# A minibinder for a STAS/SEC14 domain-containing protein

The target is a STAS/SEC14 domain-containing protein from Flammeovirgaceae.

Target sequence: MEAAKSTYLIILHDTEKELLEFVWQDTSNLIDQEFRKNLMIQKECVLKYKPKRILLHTQTFQMTISVETQHWVNNEILITWANTGVKKVAFLMTEEWIAQLSIEQAMAEETSNKFLTRYFKSRSEALEWLQS

Starting binder: DEKLASAVLKFLKSVVKQLGFPEYYEVAKDVVEEAFEGGLDDIDVDDLERRLREELKKHGADDDEAEDIIENVIAFVRFVLEKLSR

The two are predicted to dock like this:
Amino acid sequence: MEAAKSTYLIILHDTEKELLEFVWQDTSNLIDQEFRKNLMIQKECVLKYKPKRILLHTQTFQMTISVETQHWVNNEILITWANTGVKKVAFLMTEEWIAQLSIEQAMAEETSNKFLTRYFKSRSEALEWLQS
Amino acid sequence: DEKLASAVLKFLKSVVKQLGFPEYYEVAKDVVEEAFEGGLDDIDVDDLERRLREELKKHGADDDEAEDIIENVIAFVRFVLEKLSR
Repeated sequence: MEAAKSTYLIILHDTEKELLEFVWQDTSNLIDQEFRKNLMIQKECVLKYKPKRILLHTQTFQMTISVETQHWVNNEILITWANTGVKKVAFLMTEEWIAQLSIEQAMAEETSNKFLTRYFKSRSEALEWLQS
Repeated sequence: DEKLASAVLKFLKSVVKQLGFPEYYEVAKDVVEEAFEGGLDDIDVDDLERRLREELKKHGADDDEAEDIIENVIAFVRFVLEKLSR
């Protein structure tokens, strides 16, 4: 089930559900360069496993995502998810209000809209939606 | 309102740190606080942008530093105002 691991990120794969889970760890010291590096690890896993569903655990996410990084995420990461066949992406919301708004701002940028994105407080609700 | 201004200030502090310019937080903080004194309906985003540019450059920011900070703050403020208008 563990597909990859770094200081900031654990990636879990469920073959039967066609699901990748991206579990963010303590991000209090996370800088943009390391953020992008970890998103490239996510991209590699998406290309390898070709999931239809992604669940992001961002409950402890504290990093603010700059405009430049938002553009990079859209053009490098989200476009890859769309082109690989990802259909649904669920976020487990951060407790930090500003970080949550920053995530939503990044996802509201043009993503080509080839996949659906929703935000949940509960893992069980997120999994139910992902499988619907 | 006061919670919105506090939220924008937290965002400002985080983003200037990530851009590598934490020293400009205090300069930009005053401009942001003044812009929100009249509440949500009185926020003039174009005026905020202009005042941010003036104060940042007055305190030594070059054009690239100032524009990076301004772009992030203005994009965030516009996004939040749109969210609250729904």

All structures and binding outcomes here are computed, not measured.

## The binder's first and fourth helices

The first design changes serine 14 to asparagine in helix 1 and phenylalanine 79 to tryptophan in helix 4. The starting binder has no reliable placement on the target, so neither old residue has assignable contacts. The edits presumably make it a poorer binder, and the start remains the current lead. The variant's placement is also uncertain, leaving the loss unexplained.

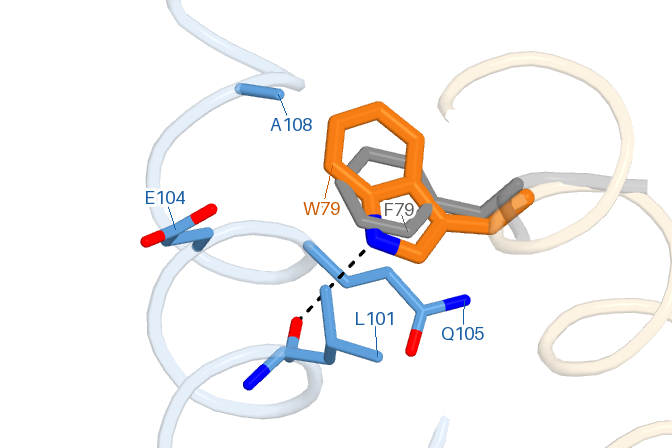
Binder phenylalanine 79 (gray) to tryptophan (orange), with target Leu101, Glu104, Gln105 and Ala108 in blue. The close-ups each come from a single predicted structure, whose polar contacts are dashed; the discussion ignores those that don't recur across predictions.

Next comes binder aspartate 68 to arginine, in helix 4, again without prior contacts to go on. The substitution enhances predicted affinity and becomes the current lead. The binder now adopts a definite pose, its Arg68 forming a salt bridge with the target's Glu68. Reversing the charge probably turns repulsion into attraction.

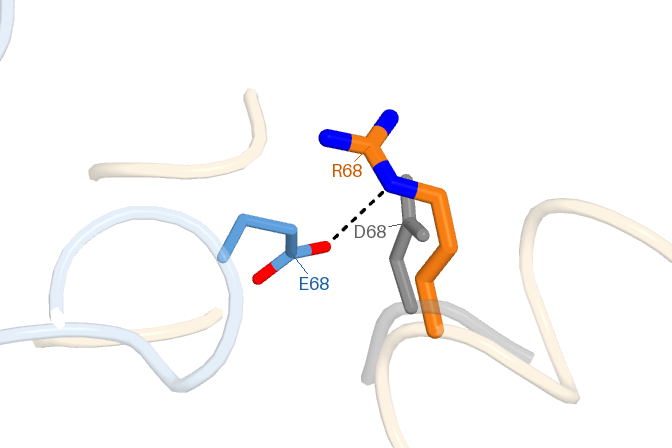
Binder aspartate 68 to arginine, with target Glu68.

## Around the target's Thr64 loop and Trp97 helix

Binder phenylalanine 11 to isoleucine is paired with lysine 83 to arginine. Phe11, in helix 1, rests on target Thr64; Lys83, in helix 4, lies against target Leu101 and pairs with Glu104. The variant shows far poorer predicted binding and is dropped. It no longer docks convincingly, perhaps because isoleucine cannot replace a broad ring, though either edit could be responsible.

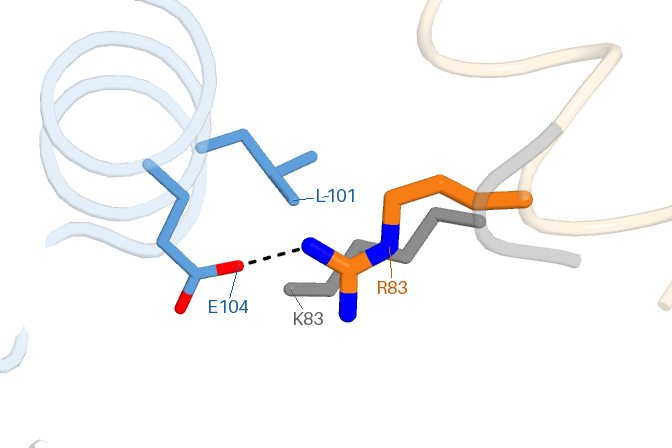
Binder lysine 83 to arginine, with target Leu101 and Glu104.

Another design changes phenylalanine 11 to glutamine, opposite target Thr64, and asparagine 72 to phenylalanine. Asn72, in helix 4, sits against target Ser66 and Val67, hydrogen-bonding to the Val67 backbone and to Glu68. The result is expected to be far inferior to the current lead. No dependable pose remains, plausibly because a packing ring turns polar while a hydrogen-bonding amide turns hydrophobic.

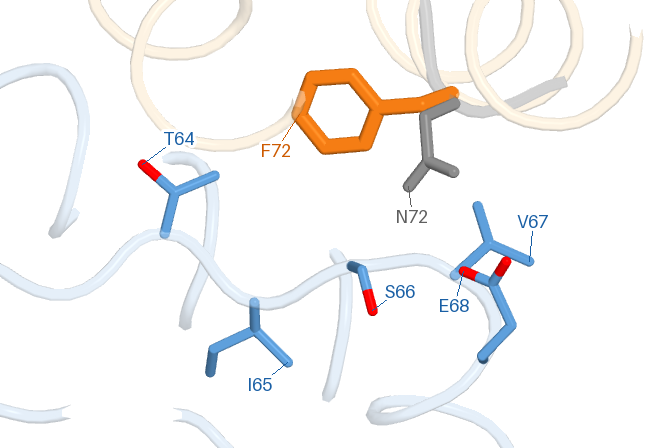
Binder asparagine 72 to phenylalanine, overlaid on the earlier pose, with target Thr64 through Glu68.

Near the start of helix 1, the edits are lysine 3 to glutamate and leucine 4 to isoleucine. Both old residues only graze target Trp97. The substitutions are about neutral for predicted affinity and are not kept. Ile4 does settle against Trp97, but this peripheral contact seems to buy little.

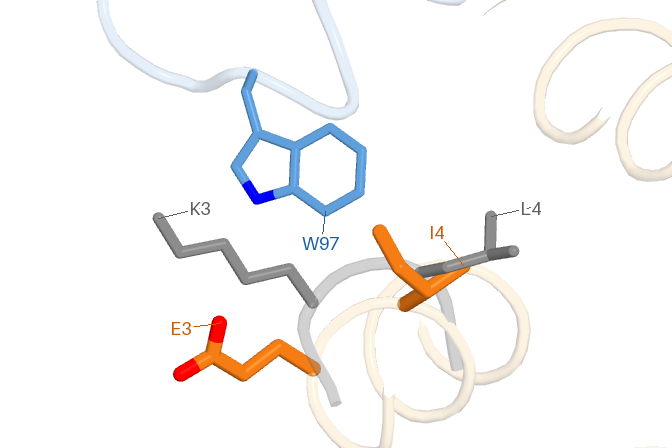
Binder leucine 4 to isoleucine and lysine 3 to glutamate, with target Trp97.

In helix 4, phenylalanine 76 to valine comes with phenylalanine 79 to asparagine. Phe76 contacts target Leu101, while Phe79 lies across target Glu104 and Gln105. This variant shows poorer modelled binding and is set aside. Its placement becomes uncertain; the smaller side chains probably cover less of the target helix.

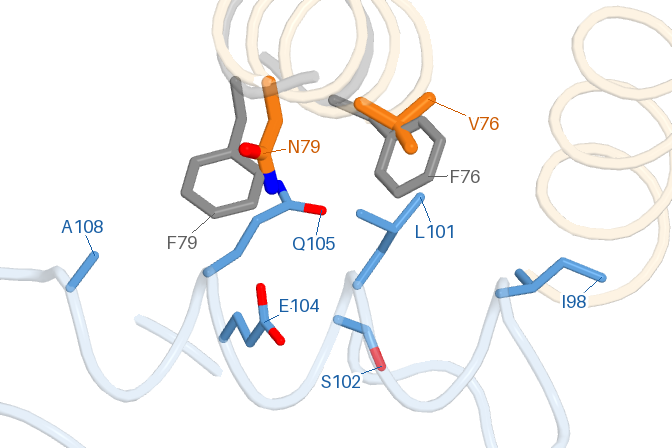
Binder phenylalanine 79 to asparagine and phenylalanine 76 to valine, with target residues including Leu101, Glu104 and Gln105.

Phenylalanine 11 to isoleucine returns, now with asparagine 72 to methionine, altering the binder's ring on target Thr64 and its amide at target Ser66, Val67 and Glu68. The pair presumably leaves binding far weaker than the current lead's. Docking is again unreliable. Methionine cannot reproduce the amide's hydrogen bonds, though losing the ring may also contribute.

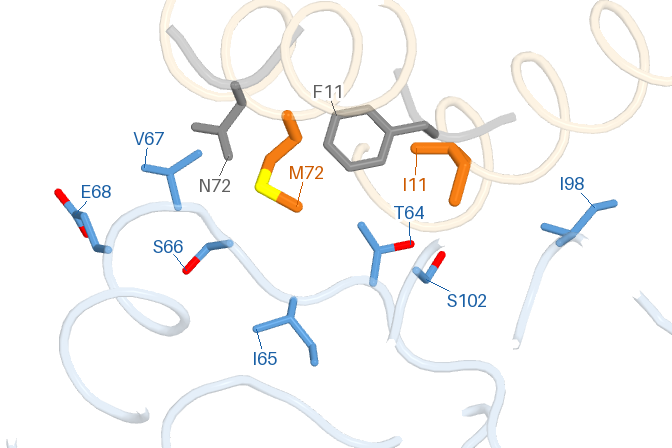
Binder asparagine 72 to methionine and phenylalanine 11 to isoleucine, with target Thr64 through Glu68, Ile98 and Ser102.

## The interface rim and the target's Leu101

Isoleucine 74 to valine shortens a helix 4 residue that makes no lasting contact with the target. The substitution is predicted to be roughly neutral and is not adopted. Val74 likewise stays clear. Elsewhere, binder Lys10 loses its salt bridge to target Glu96, suggesting that pairing is dispensable.

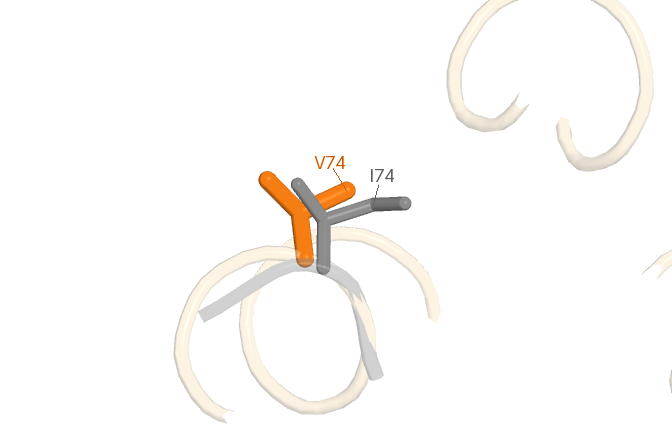
Binder isoleucine 74 to valine, with no target residue near enough to draw.

The next design combines lysine 10 to tyrosine with phenylalanine 76 to isoleucine, replacing the binder's partners for target Glu96 and Leu101, respectively. It shows poorer computed binding, so the current lead stands. No clear pose emerges. Since the Glu96 bridge appears expendable, the missing ring is the likelier cause, although it is not tested alone.

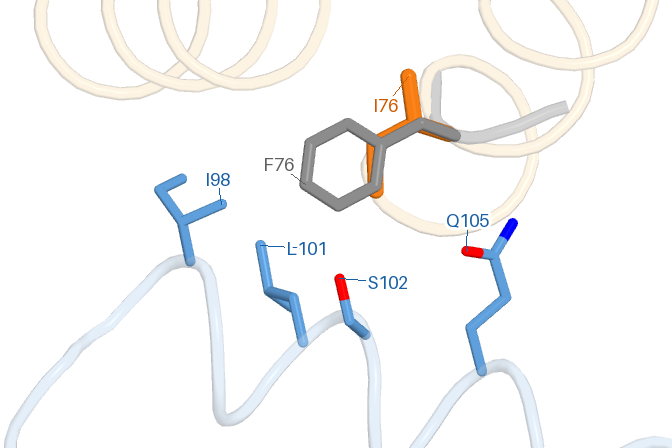
Binder phenylalanine 76 to isoleucine, with target Ile98, Leu101, Ser102 and Gln105.

Leucine 19 to valine trims a helix 1 residue that just brushes target Glu68. This presumably makes the binder inferior to the current lead. Val19 has no persistent target contact, and binder Val15 comes off target Ser66. Binder Glu71 also moves away from the like-charged target Glu68, but the lost packing may outweigh that relief.

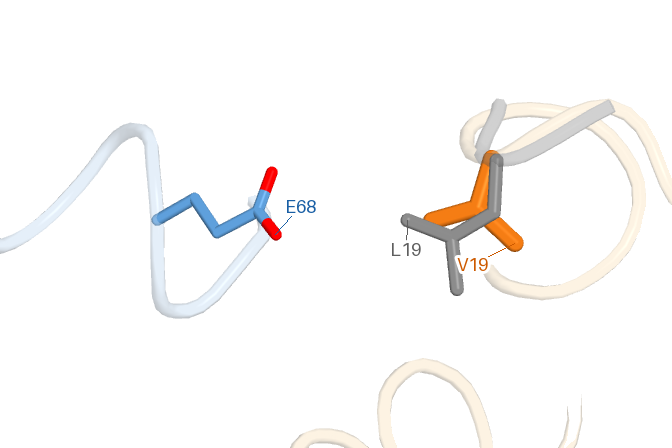
Binder leucine 19 to valine, with target Glu68.

At opposite ends of the binder come lysine 3 to isoleucine and lysine 83 to leucine. Lys3 skims target Trp97, while Lys83 meets target Leu101 and bridges to Glu104. The substitutions leave predicted affinity about level and are not carried forward. Ile3 loses touch with the target, and Leu83 only grazes Leu101. Binder Val15 gains target Thr64, while binder Gln18 shifts its hydrogen bonding from the target backbone at Thr64 to Leu30 and Asp32. Either the salt bridge matters little or these gains offset it.

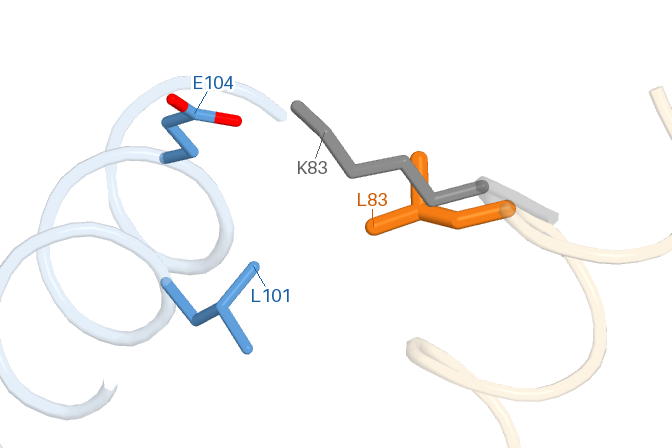
Binder lysine 83 to leucine, with target Leu101 and Glu104.

## The target surface from Thr64 to Glu68

Binder asparagine 72 to histidine is made alone, replacing the amide that hydrogen-bonds to the target's Val67 backbone and Glu68. The variant shows much poorer predicted binding and is discarded. It has no trustworthy pose. Histidine can hydrogen-bond too, so the site probably needs asparagine's size and geometry, consistent with the phenylalanine and methionine designs.

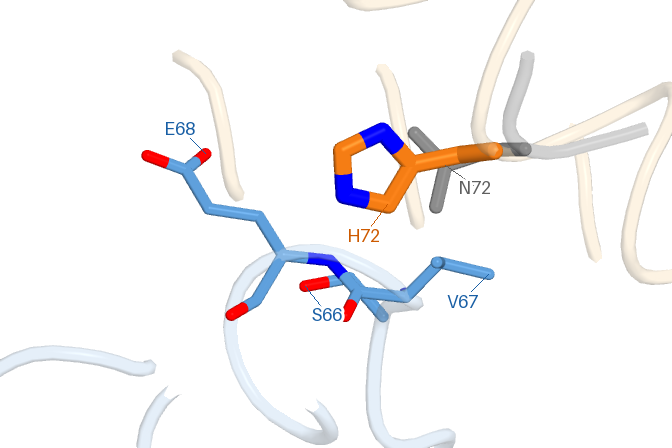
Binder asparagine 72 to histidine, with target Ser66, Val67 and Glu68.

Phenylalanine 11 to glutamine now accompanies serine 14 to threonine. Both binder residues meet target Thr64, Phe11 by packing and Ser14 through a hydrogen bond. The design is expected to bind far less well than the current lead, and cannot be placed with confidence. Threonine retains a hydroxyl, so suspicion falls on the lost ring, although the added methyl could also interfere.

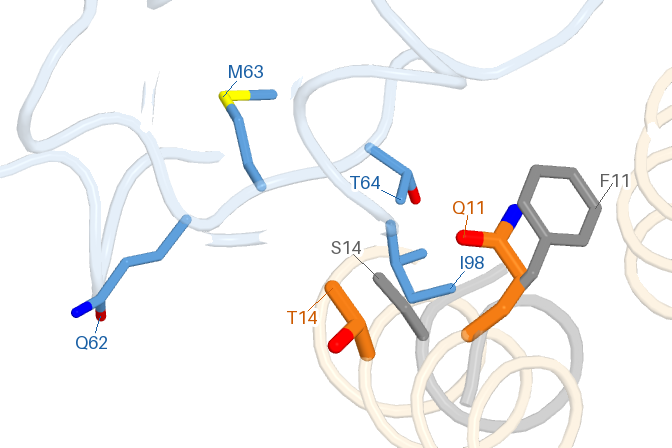
Binder phenylalanine 11 to glutamine and serine 14 to threonine, with target Gln62, Met63, Thr64 and Ile98.

Valine 15 to isoleucine, in helix 1, is combined with isoleucine 70 to threonine, in helix 4. Val15 touches target Ser66; Ile70 has no regular target partner. The substitutions enhance modelled affinity, and both enter the current lead. Ile15 spans target Thr64 and Ser66, while Thr70 stays off the interface. Binder Gln18 switches its hydrogen bond from the target's Thr64 backbone to that of Leu30, and binder Glu71 withdraws from target Val67 and Glu68. Fuller packing and reduced repulsion could both help.

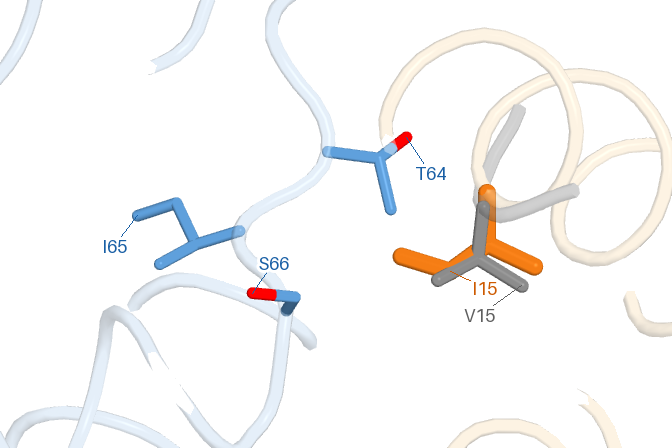
Binder valine 15 to isoleucine, with target Thr64, Ile65 and Ser66.

## The patch around the target's Ile98

Alanine 7 to leucine comes with isoleucine 69 to valine. Ala7, in helix 1, sits against target Trp97 and Ile98, whereas Ile69, in helix 4, makes no sustained target contact. The variant shows better predicted binding and becomes the current lead. Leu7 contacts Trp97 and reaches target Leu101; Val69 remains uninvolved. Binder Gln18 loses its bond to target Leu30, and binder Phe76 and Phe79 release target Ile98 and Leu101, respectively. Leucine may bury enough hydrophobic surface to compensate, but its effect is not isolated.

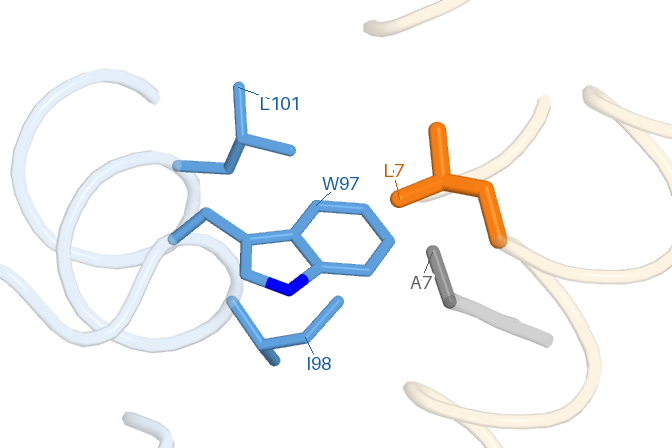
Binder alanine 7 to leucine, with target Trp97, Ile98 and Leu101.

Phenylalanine 11 to tyrosine is paired with valine 45 to leucine. Binder Phe11 now lies on target Thr64 and Ile98, and Val45, in helix 3, has no stable target contact. The edits presumably make a superior binder, and both are kept. Tyr11 preserves the ring's contacts, Leu45 stays off the target, and binder Ser14 stops packing against Thr64. These contacts do not explain the gain.

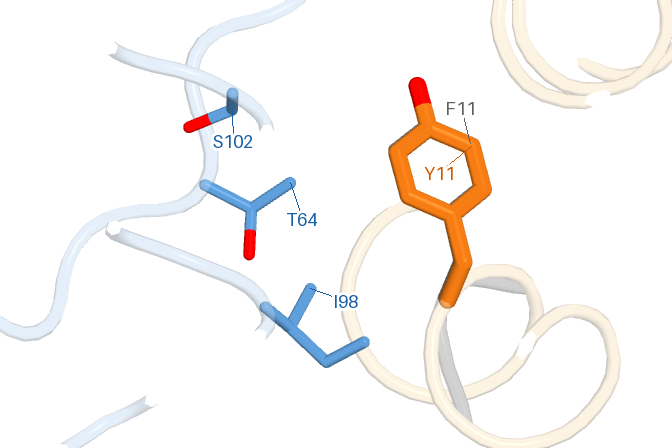
Binder phenylalanine 11 to tyrosine, with target Thr64, Ile98 and Ser102.

## The whole interface

That design is the best overall, with a confidently modelled interface and far better predicted binding than the start.

Final binder: DEKLASLVLKYLKSIVKQLGFPEYYEVAKDVVEEAFEGGLDDIDLDDLERRLREELKKHGADDDEAERVTENVIAFVRFVLEKLSR

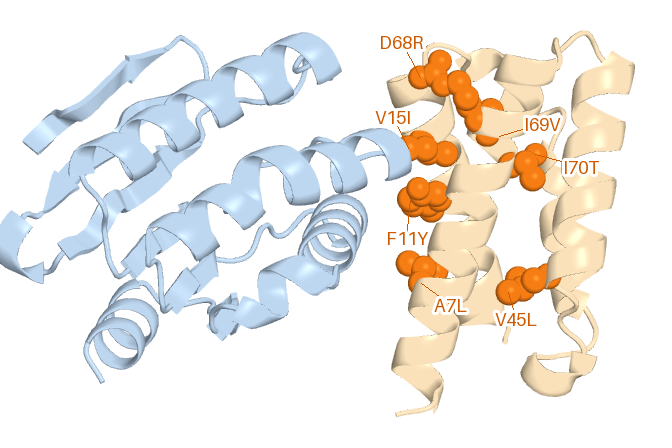
The final complex, with the target pale blue, the binder pale orange and side chains that differ from the start as orange spheres.

The predictions favor an interface carried by binder helices 1 and 4. On helix 1, that means leucine at 7 against target Trp97, Ile98 and Leu101, an aromatic ring at 11 over Thr64 and Ile98, serine at 14 hydrogen-bonding to Thr64, and isoleucine at 15 against Ser66. These preferences all come from paired edits.

On helix 4, single edits support arginine at 68, opposite target Glu68, and asparagine at 72, bonded to the target's Val67 backbone. Paired edits suggest keeping phenylalanines at 76 and 79 to cover target Leu101, Glu104 and Gln105, while the salt bridge from binder Lys83 appears negotiable.

The predictions argue against aspartate at binder position 68, bulkier replacements for Asn72, shortening Leu19, and giving up the rings at 11, 76 and 79.